Fitting a minibinder to the copper chaperone PCu(A)C

How does a small protein grip a surface where oily methionines lie among charged side chains and exposed backbone groups? It has to cover the nonpolar parts without leaving polar groups buried and unpaired. That is the problem posed by this site on the copper chaperone PCu(A)C from Alphaproteobacteria.

The target sequence is: MIRPFLLGAALALVPASLSFAESPKPAAVQVAGLTLSDAFTRATLPGAPVAGGFVTISNAGSADDRLIGGKADFATEVQVHEMALQGDVMKMRELPDGLPIPAGQTVVLKPGSYHVMFMGLTRPLTEGETVDVTLTFEKAGDVALKMAVIAPGKAHMGAGKPMGMAAPASN

The starting binder, 84 residues long, is: QDPNAVELIIAKIIEDGKIVYEFTFKNKNGKTYVAKVDESGNVIEFDPLPKEDRKLFIMFAFFFNSNYANPQLAKLIEFLESLQ

Structure prediction before any mutation:
């Protein structure tokens, strides 16, 4: 009447094949008391003029530092930016004086917040590749790192992010 | 304050009882340019701007839409690109 059919015969179909479908995460970089980790950018649509760069920066040193810019062979300029949401108002701005990295603190560059912007892309960025980026710090100088190129929208906070940008009442 | 900071401000406002999306771009010299797009995606107001400022505006707008899909900003990008 109820005969359990062969368990899991179809489950053996899982192709163990390619061990890791996603790009390996780049190793952390340590220079002058700074640790740069979890660095990534997003794959670009054809003709995209810009891409964002994201990284976690920990300063275990005794002196404050400042992220002031960078360079990459796939972009004509690298800028340091901030994006912030206040209700119905979204502001995105360049930080012309750079981003402070205070001694003993960790600063996170992430989508919708602090980021670097790769301006004037000279080629597309393809999911699964790793790109070379130099970030420039006021005190540590030029720091070379690798960024993983991840899928567009997967690290984004989901498709259909709210269109309402209303400022909440404060007080 | 950052008087020379390039900036894009996006606001959802009510004009004449209708929803309008207002886009304010500030260039490196502190000069501002406003564009307005109605709910249907029609550009209803647009301050002309120099080609270099227009390119920078498009870059900021494109990056914004890669994080927060805004259909009216996508229409504005198409309009700005059509002025080439």
């Amino acid at each position: 009447m109820i005969r359990p059919f062969l368990l899991g015969a179809a489950l053996a179909l899982v192709p163990a094949s390619l061990s890791f479908a996603e790009s390996p995460k780049p190793a952390a970089v340590q220079v002058a008391g700074l640790t740069l980790s979890d660095a990534f950018t997003r794959a670009t649509l054809p003709g995209a003029p810009v891409a964002g760069g994201f990284v976690t920066i920990s300063n275990a040193g005794s002196a404050d530092d400042r992220l002031i810019g960078g360079k990459a062979d796939f972009a004509t300029e690298v800028q340091v930016h901030e994006m912030a949401l206040q209700g119905d108002v979204m502001k995105m701005r360049e930080l012309p004086d750079g981003l402070p990295i205070p001694a003993g603190q960790t600063v996170v560059l992430k989508p919708g917040s602090y980021h670097v912007m790769f301006m004037g892309l000279t080629r597309p960025l393809t999911e699964g590749e790793t790109v070379d980026v130099t970030l420039t710090f006021e005190k540590a100088g030029d720091v070379a790192l690798k960024m993983a190129v991840i899928a567009p929208g997967k690290a984004h906070m989901g498709a259909g992010k709210p269109m309402g940008m209303a400022a909440p009442a404060s007080n | 304050q950052d008087p020379n900071a390039v900036e894009l401000i996006i606001a959802k406002i009510i004009e004449d009882g209708k929803i309008v999306y207002e886009f304010t771009f500030k260039n490196k010299n502190g000069k501002t340019y406003v564009a307005k797009v109605d709910e249907s995606g029609n550009v209803i107001e647009f301050d002309p701007l120099p080609k270099e400022d227009r390119k920078l505006f498009i870059m900021f707008a494109f990056f914004f839409n890669s994080n927060y899909a805004n259909p009216q900003l996508a229409k504005l990008i198409e309009f700005l690109e059509s002025l080439q």

The binder meets the target mainly through its first strand and first helix. All structures and outcomes here come from computation, and no affinity has been measured. Each candidate makes one or more replacements in the reference, the best binder so far, and is judged against it.

1. Binder Met59, on the helix, rests against target Val50 and Met119, so what does p.Met59Leu do? It is predicted to be tolerated, and the reference stays. Leucine keeps the Val50 contact and trades Met119 for target Pro49, probably a fairly even exchange of nonpolar surface.

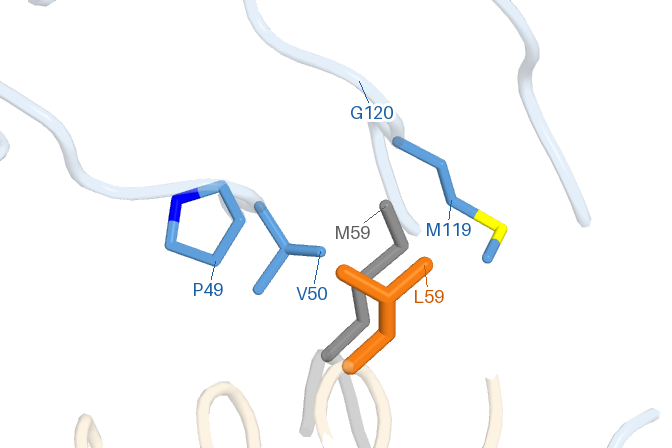
The p.Met59Leu site, with the old side chain in gray, the new one in orange, and target Pro49, Val50, Met119 and Gly120 in blue. Here and below, any dashes link polar atoms that lie close in one sampled model; only those that persist from model to model count as bonds in the text.

2. What about p.Asp2Asn/p.Met59Gln/p.Phe62Arg? Besides Met59, this alters the binder's loop residue Asp2, which touches target Pro96 near the like-charged Asp97, and its helix residue Phe62, which covers target Ala48 and Pro49. Predicted affinity falls, and the candidate is dropped. Asn2 retains Pro96, Gln59 meets target Pro49 and Val50, and Arg62 keeps only Pro49. Putting polar groups on a nonpolar patch may outweigh any relief of repulsion, though the individual effects cannot be separated.

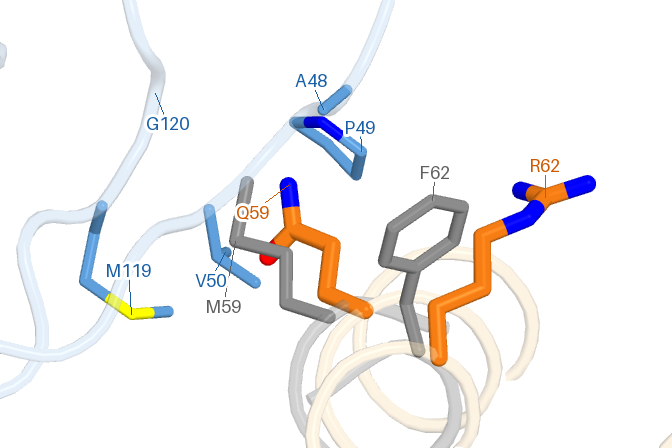
The replacements p.Met59Gln/p.Phe62Arg beside target Ala48, Pro49, Val50 and Met119.

3. Binder Asn67, on the helix, only grazes its target neighbors, among them Arg42, Met83 and His156. How does p.Asn67Glu fare? The modelled interface improves, and this becomes the reference. Glu67 lies against Arg42 and forms a salt bridge with it, suggesting that the extra reach and negative charge both suit this spot.

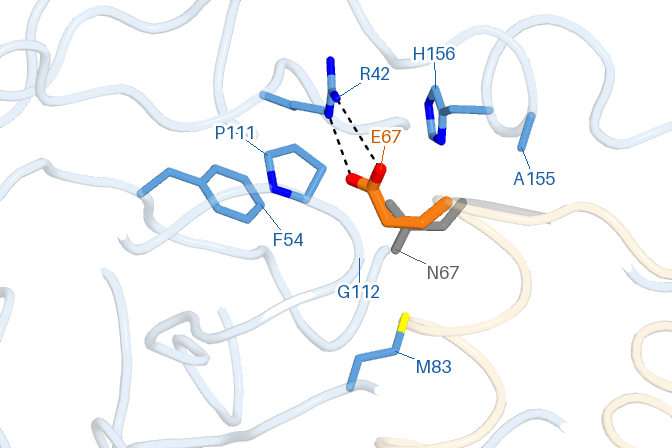
The p.Asn67Glu site with target Arg42, Phe54, Met83 and His156.

4. What follows from p.Ser66Arg/p.Glu67Lys/p.Ala69Val? In the binder, helix residue Ser66 brushes target His156, Glu67 holds its salt bridge, and loop residue Ala69 has no consistent partner. The combination is predicted to be severely damaging and is discarded. Arg66 hydrogen-bonds to the backbone of target Ala43, Lys67 lies against target Pro111 and Gly112, and Val69 skims target Lys161. Losing the bridge while adding positive charge near target Arg42 is a likely cause, although no replacement is tested alone.

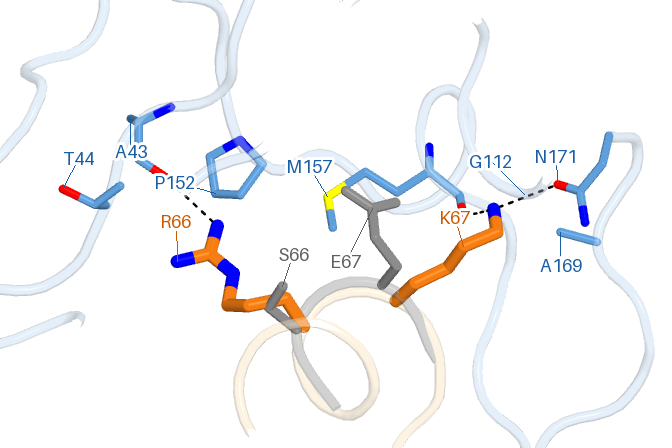
The replacements p.Ser66Arg/p.Glu67Lys with target Ala43, Thr44, Gly112 and Pro152.

5. Binder Leu56, on the helix, lightly touches target Met119, while Phe62 covers target Ala48, Pro49 and Val50, and Ala69 remains unengaged. What does p.Leu56Val/p.Phe62Tyr/p.Ala69Pro bring? Predicted affinity rises, and all three replacements enter the reference. Val56 makes no lasting contact, Tyr62 sits on Pro49, and Pro69 meets target Ala155. Proline may help by stiffening the loop and adding contact, but the credit belongs to the set.

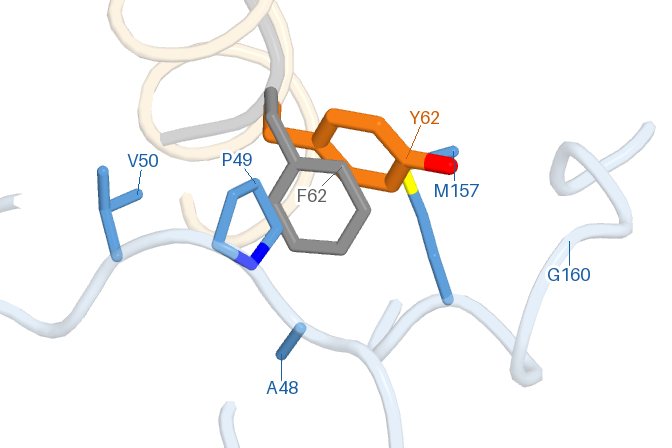
The p.Phe62Tyr site with target Ala48, Pro49, Val50 and Met157.

6. Binder Leu8, on the strand, shares a backbone hydrogen bond with target Met92. What happens with p.Leu8Glu? The modelled interface deteriorates sharply, so leucine stays. The binder moves, the bond disappears, Glu8 scarcely reaches target Met90, and binder Asp2 and Ala5 leave target Pro96. Although the bond uses backbone atoms, the nonpolar side chain probably helps hold the strand where it can pair.

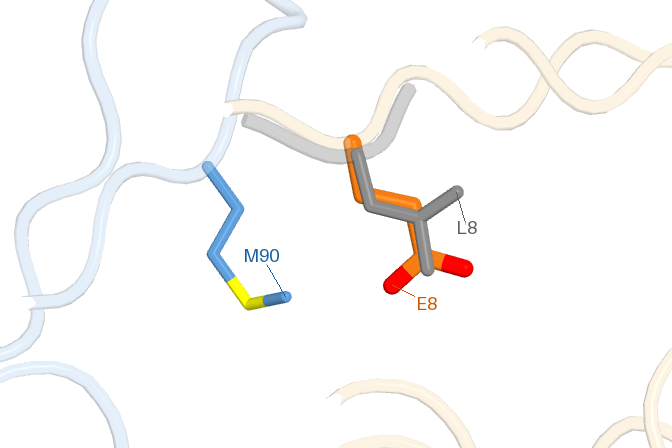
The p.Leu8Glu site near target Met90, with the old binder laid onto the new pose.

7. With binder Tyr62 resting on target Pro49, how does p.Tyr62Glu compare? Predicted affinity is about the same, and the reference stands. Glu62 also touches Pro49, perhaps through the nonpolar stem of its side chain.

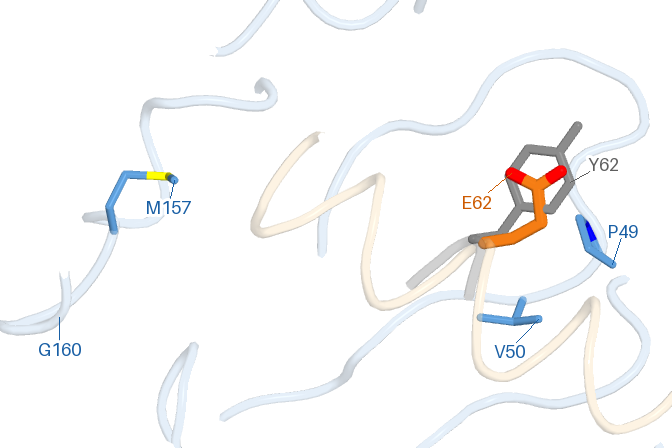
The p.Tyr62Glu site with target Pro49, Val50, Met157 and Gly160.

8. And what if p.Tyr62Leu puts a branched hydrocarbon at that same contact? This too is predicted to be tolerated, without displacing tyrosine. Leu62 keeps target Pro49 as the binder settles differently: its Ile10 gains target Met163, while its Asp2, Phe64 and Pro69 each give up some contact. An aromatic ring appears optional at position 62.

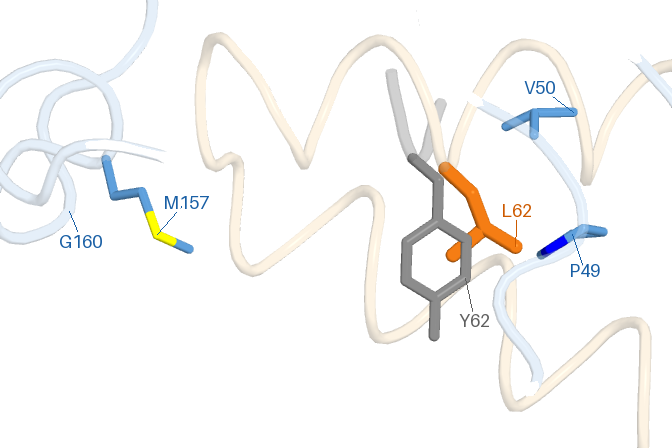
The p.Tyr62Leu site with target Pro49, Val50, Met157 and Gly160.

9. Binder Phe64, on the helix, nestles among target Met83, Met90, Lys91 and Met92. What is the effect of p.Phe64Met? It is predicted to be advantageous and is carried forward. Met64 has the same partners, while binder Phe63 gains target Ala51 and binder Pro69 gains target Gly160. A flexible chain may fit this methionine cluster more easily than a rigid ring does.

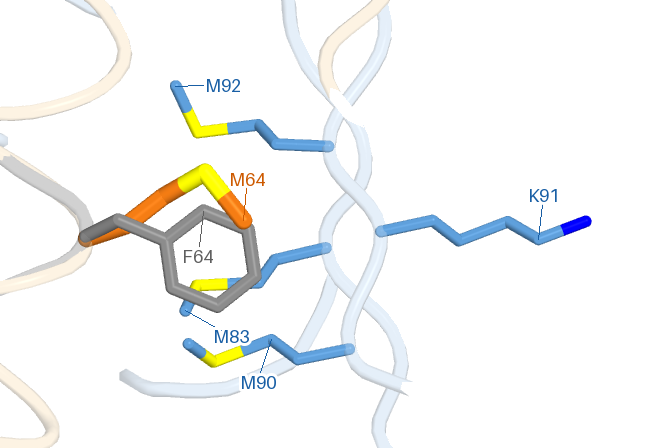
The p.Phe64Met site among target Met83, Met90, Lys91 and Met92.

10. At the binder's amino terminus, Gln1 makes glancing contact with target Arg93. Does p.Gln1Gly matter? The modelled interface holds level, and the replacement is not kept. Gly1 likewise grazes Arg93, so the glutamine side chain probably contributes little. Elsewhere, binder Pro69 loses target Gly160.

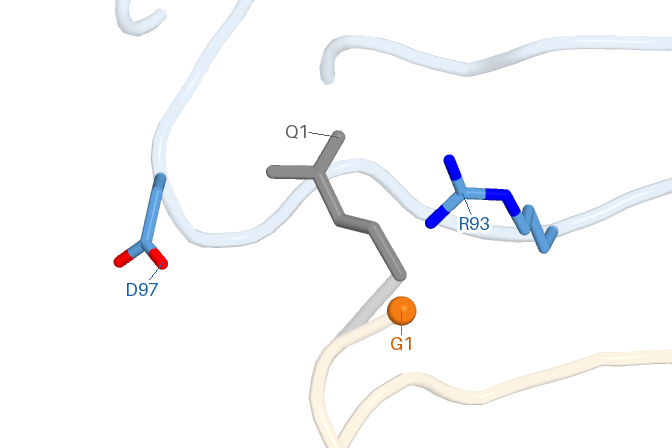
The p.Gln1Gly site near target Arg93 and Asp97.

11. Binder Ala5, in the opening loop, leans on target Pro96, so where does p.Ala5Asn lead? Predicted affinity hardly moves, and alanine remains. Asn5 still meets Pro96, suggesting room for a larger, polar group. Binder Tyr62 gains target Val50, while the Pro69 contact with target Gly160 lapses.

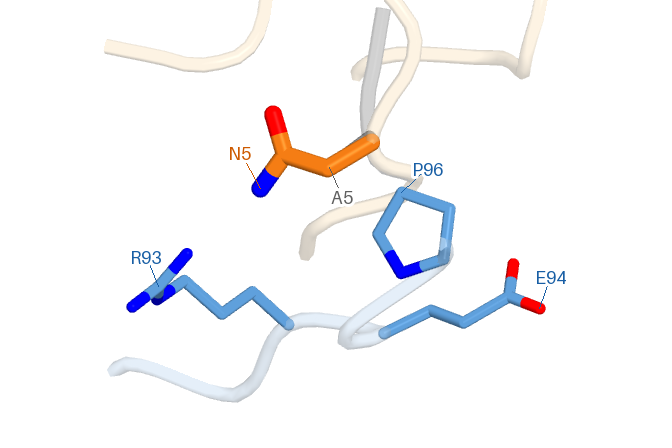
The p.Ala5Asn site with target Arg93, Glu94 and Pro96.

12. On the strand, binder Ala11 is just within reach of target Asp88, Val89 and Met163. What comes of p.Ala11Leu? It is predicted to be tolerated, leaving the reference unchanged. Leu11 only brushes Asp88 and Val89, so the added bulk seems to find no pocket to fill.

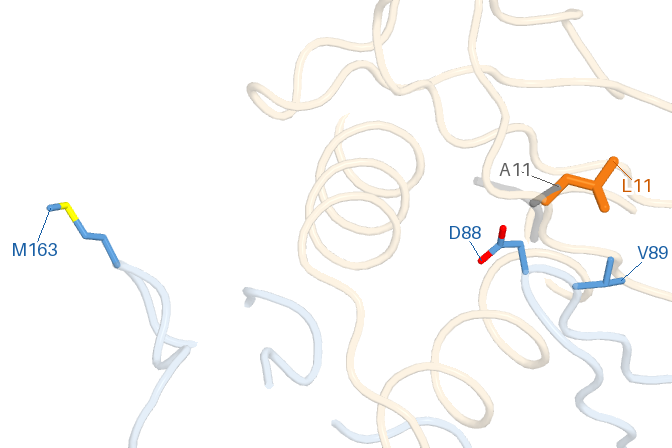
The p.Ala11Leu site with target Asp88, Val89 and Met163.

13. Binder Phe63, on the helix, is surrounded by target Ala51, Gly52, Phe54, Met92, His115 and Met117. How is p.Phe63Tyr received? Predicted affinity is essentially unchanged, and phenylalanine stays. Tyr63 loses Ala51 and Phe54 but keeps the others, presumably because its ring fills much the same space.

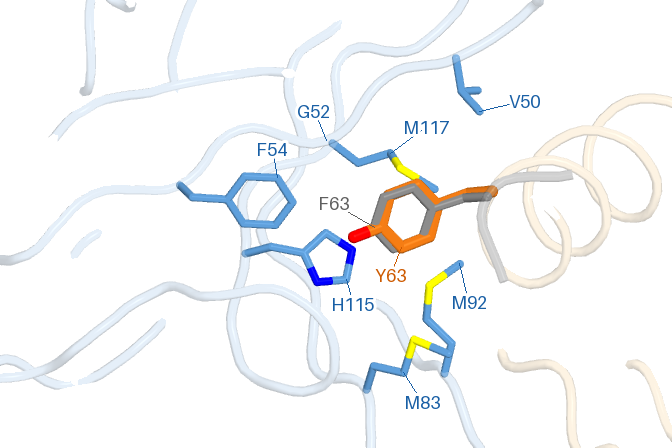
The p.Phe63Tyr site among target Gly52, Phe54, Met92, His115 and Met117.

14. One helical turn away, binder Phe60 contacts target His81, Met92 and Arg93. What does a hydroxyl do here, in p.Phe60Tyr? The modelled interface is about as good as before, and the reference holds. Tyr60 stays against His81 and Met92 and hydrogen-bonds to target Gln79 and His81, but leaves Arg93. The new bonds may merely repay the cost of taking polar groups out of water.

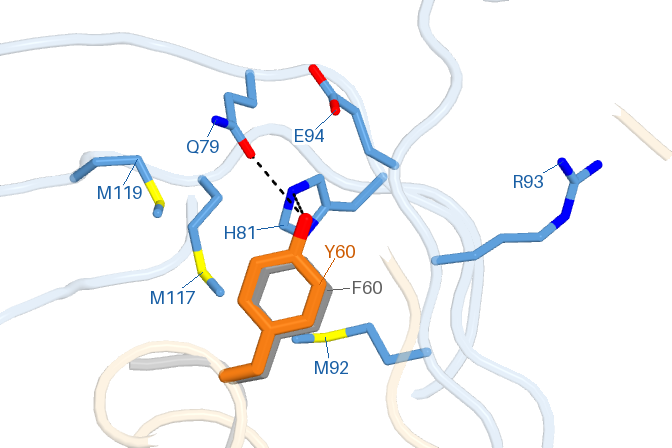
The p.Phe60Tyr site with target Gln79, His81, Met92 and Arg93.

15. Back at binder Phe63, whose ring spans the target pocket from Ala51 and Gly52 to Met117, what does p.Phe63Asn do? Predicted affinity falls steeply, and the candidate is set aside. Asn63 touches target Met92 and Met117 and hydrogen-bonds to His115, but loses Ala51, Gly52 and Phe54. Since tyrosine is tolerated here, the likely problem is a small polar group leaving the pocket underfilled.

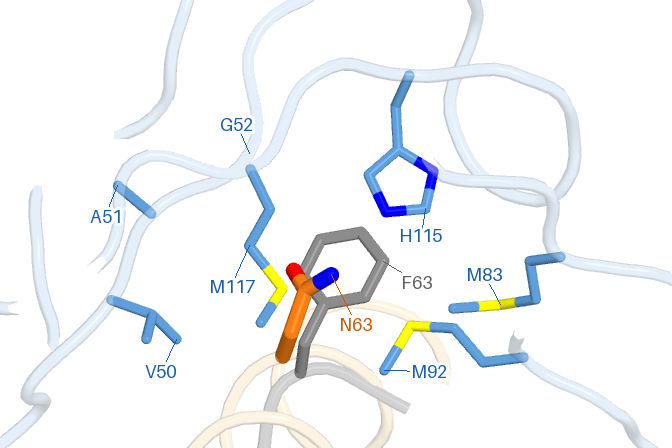
The p.Phe63Asn site among target Ala51, Gly52, Met92, His115 and Met117.

16. Binder Leu8 meets target Met92 through its backbone, and binder Phe60 and Phe63 press against the same residue. How does p.Leu8Glu/p.Phe60Leu/p.Phe63Leu turn out? It is predicted to be highly damaging and is not adopted. The binder repositions, losing backbone bonds to target Met92 and Asp88. Leu60 retains only Met92, while Leu63 meets target Met83, Met92, His115 and Met117. Because p.Leu8Glu alone causes a large drop, this says little about either new leucine.

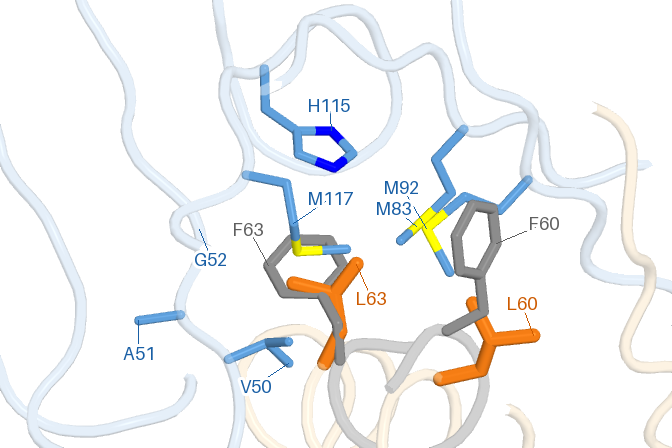
The replacements p.Phe60Leu/p.Phe63Leu with target Met83, Met92, His115 and Met117.

17. Binder Ile9, on the strand, lies along target Lys91. What results from p.Ile9Arg? The modelled interface deteriorates, and isoleucine is retained. Arg9 contacts target Asp88 and Val89 instead, and the binder slides so that its Val6 pairs with the backbone of target Met92 in place of Glu94. Repulsion from Lys91, or the loss of a strand-favoring residue, may upset the alignment.

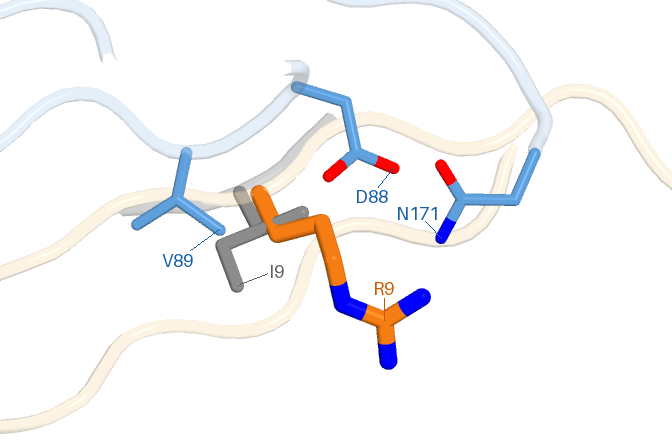
The p.Ile9Arg site near target Asp88 and Val89, with the old binder laid onto the new pose.

The best design overall is candidate 9, which carries p.Leu56Val/p.Phe62Tyr/p.Phe64Met/p.Asn67Glu/p.Ala69Pro. Its interface is modelled with confidence and is predicted to be far better than the starting one.

Its sequence is: QDPNAVELIIAKIIEDGKIVYEFTFKNKNGKTYVAKVDESGNVIEFDPLPKEDRKVFIMFAYFMNSEYPNPQLAKLIEFLESLQ

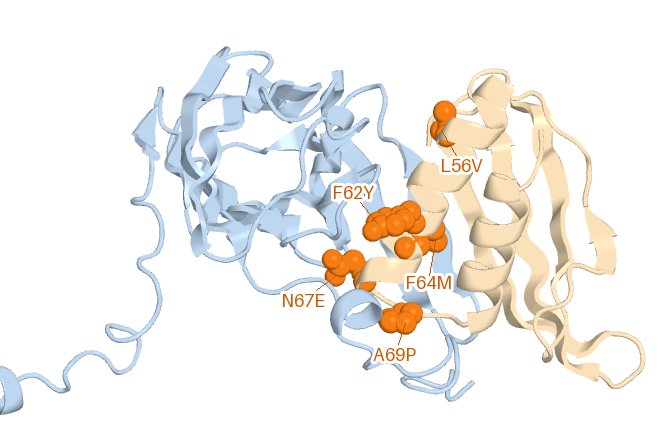
The whole final complex, with the target in pale blue, the binder in pale orange, and side chains that differ from the start as orange spheres.

What, then, does this target want? The predictions favor a binder whose Val6, Leu8, Ile10 and Lys12 pair backbone to backbone with target Glu94, Met92, Met90 and Asp88, respectively. They favor nonpolar side chains at binder positions 8 and 9, where the charged ones tried disturb this pairing.

On the binder's helix, they favor an aromatic ring at 63, methionine over phenylalanine at 64, and glutamate at 67 opposite target Arg42. Phenylalanine and tyrosine serve about equally at 60, as do methionine and leucine at 59. Val56, Tyr62 and Pro69 are supported as a group, though 62 also accepts glutamate or leucine, and positions 1, 5 and 11 tolerate the replacements tried.

The predictions argue against a small polar residue at 63 and, less certainly, against positive charge at 66 and 67 or making 59 and 62 polar together. In these models, an added hydrogen bond is no substitute for a filled pocket and an aligned strand.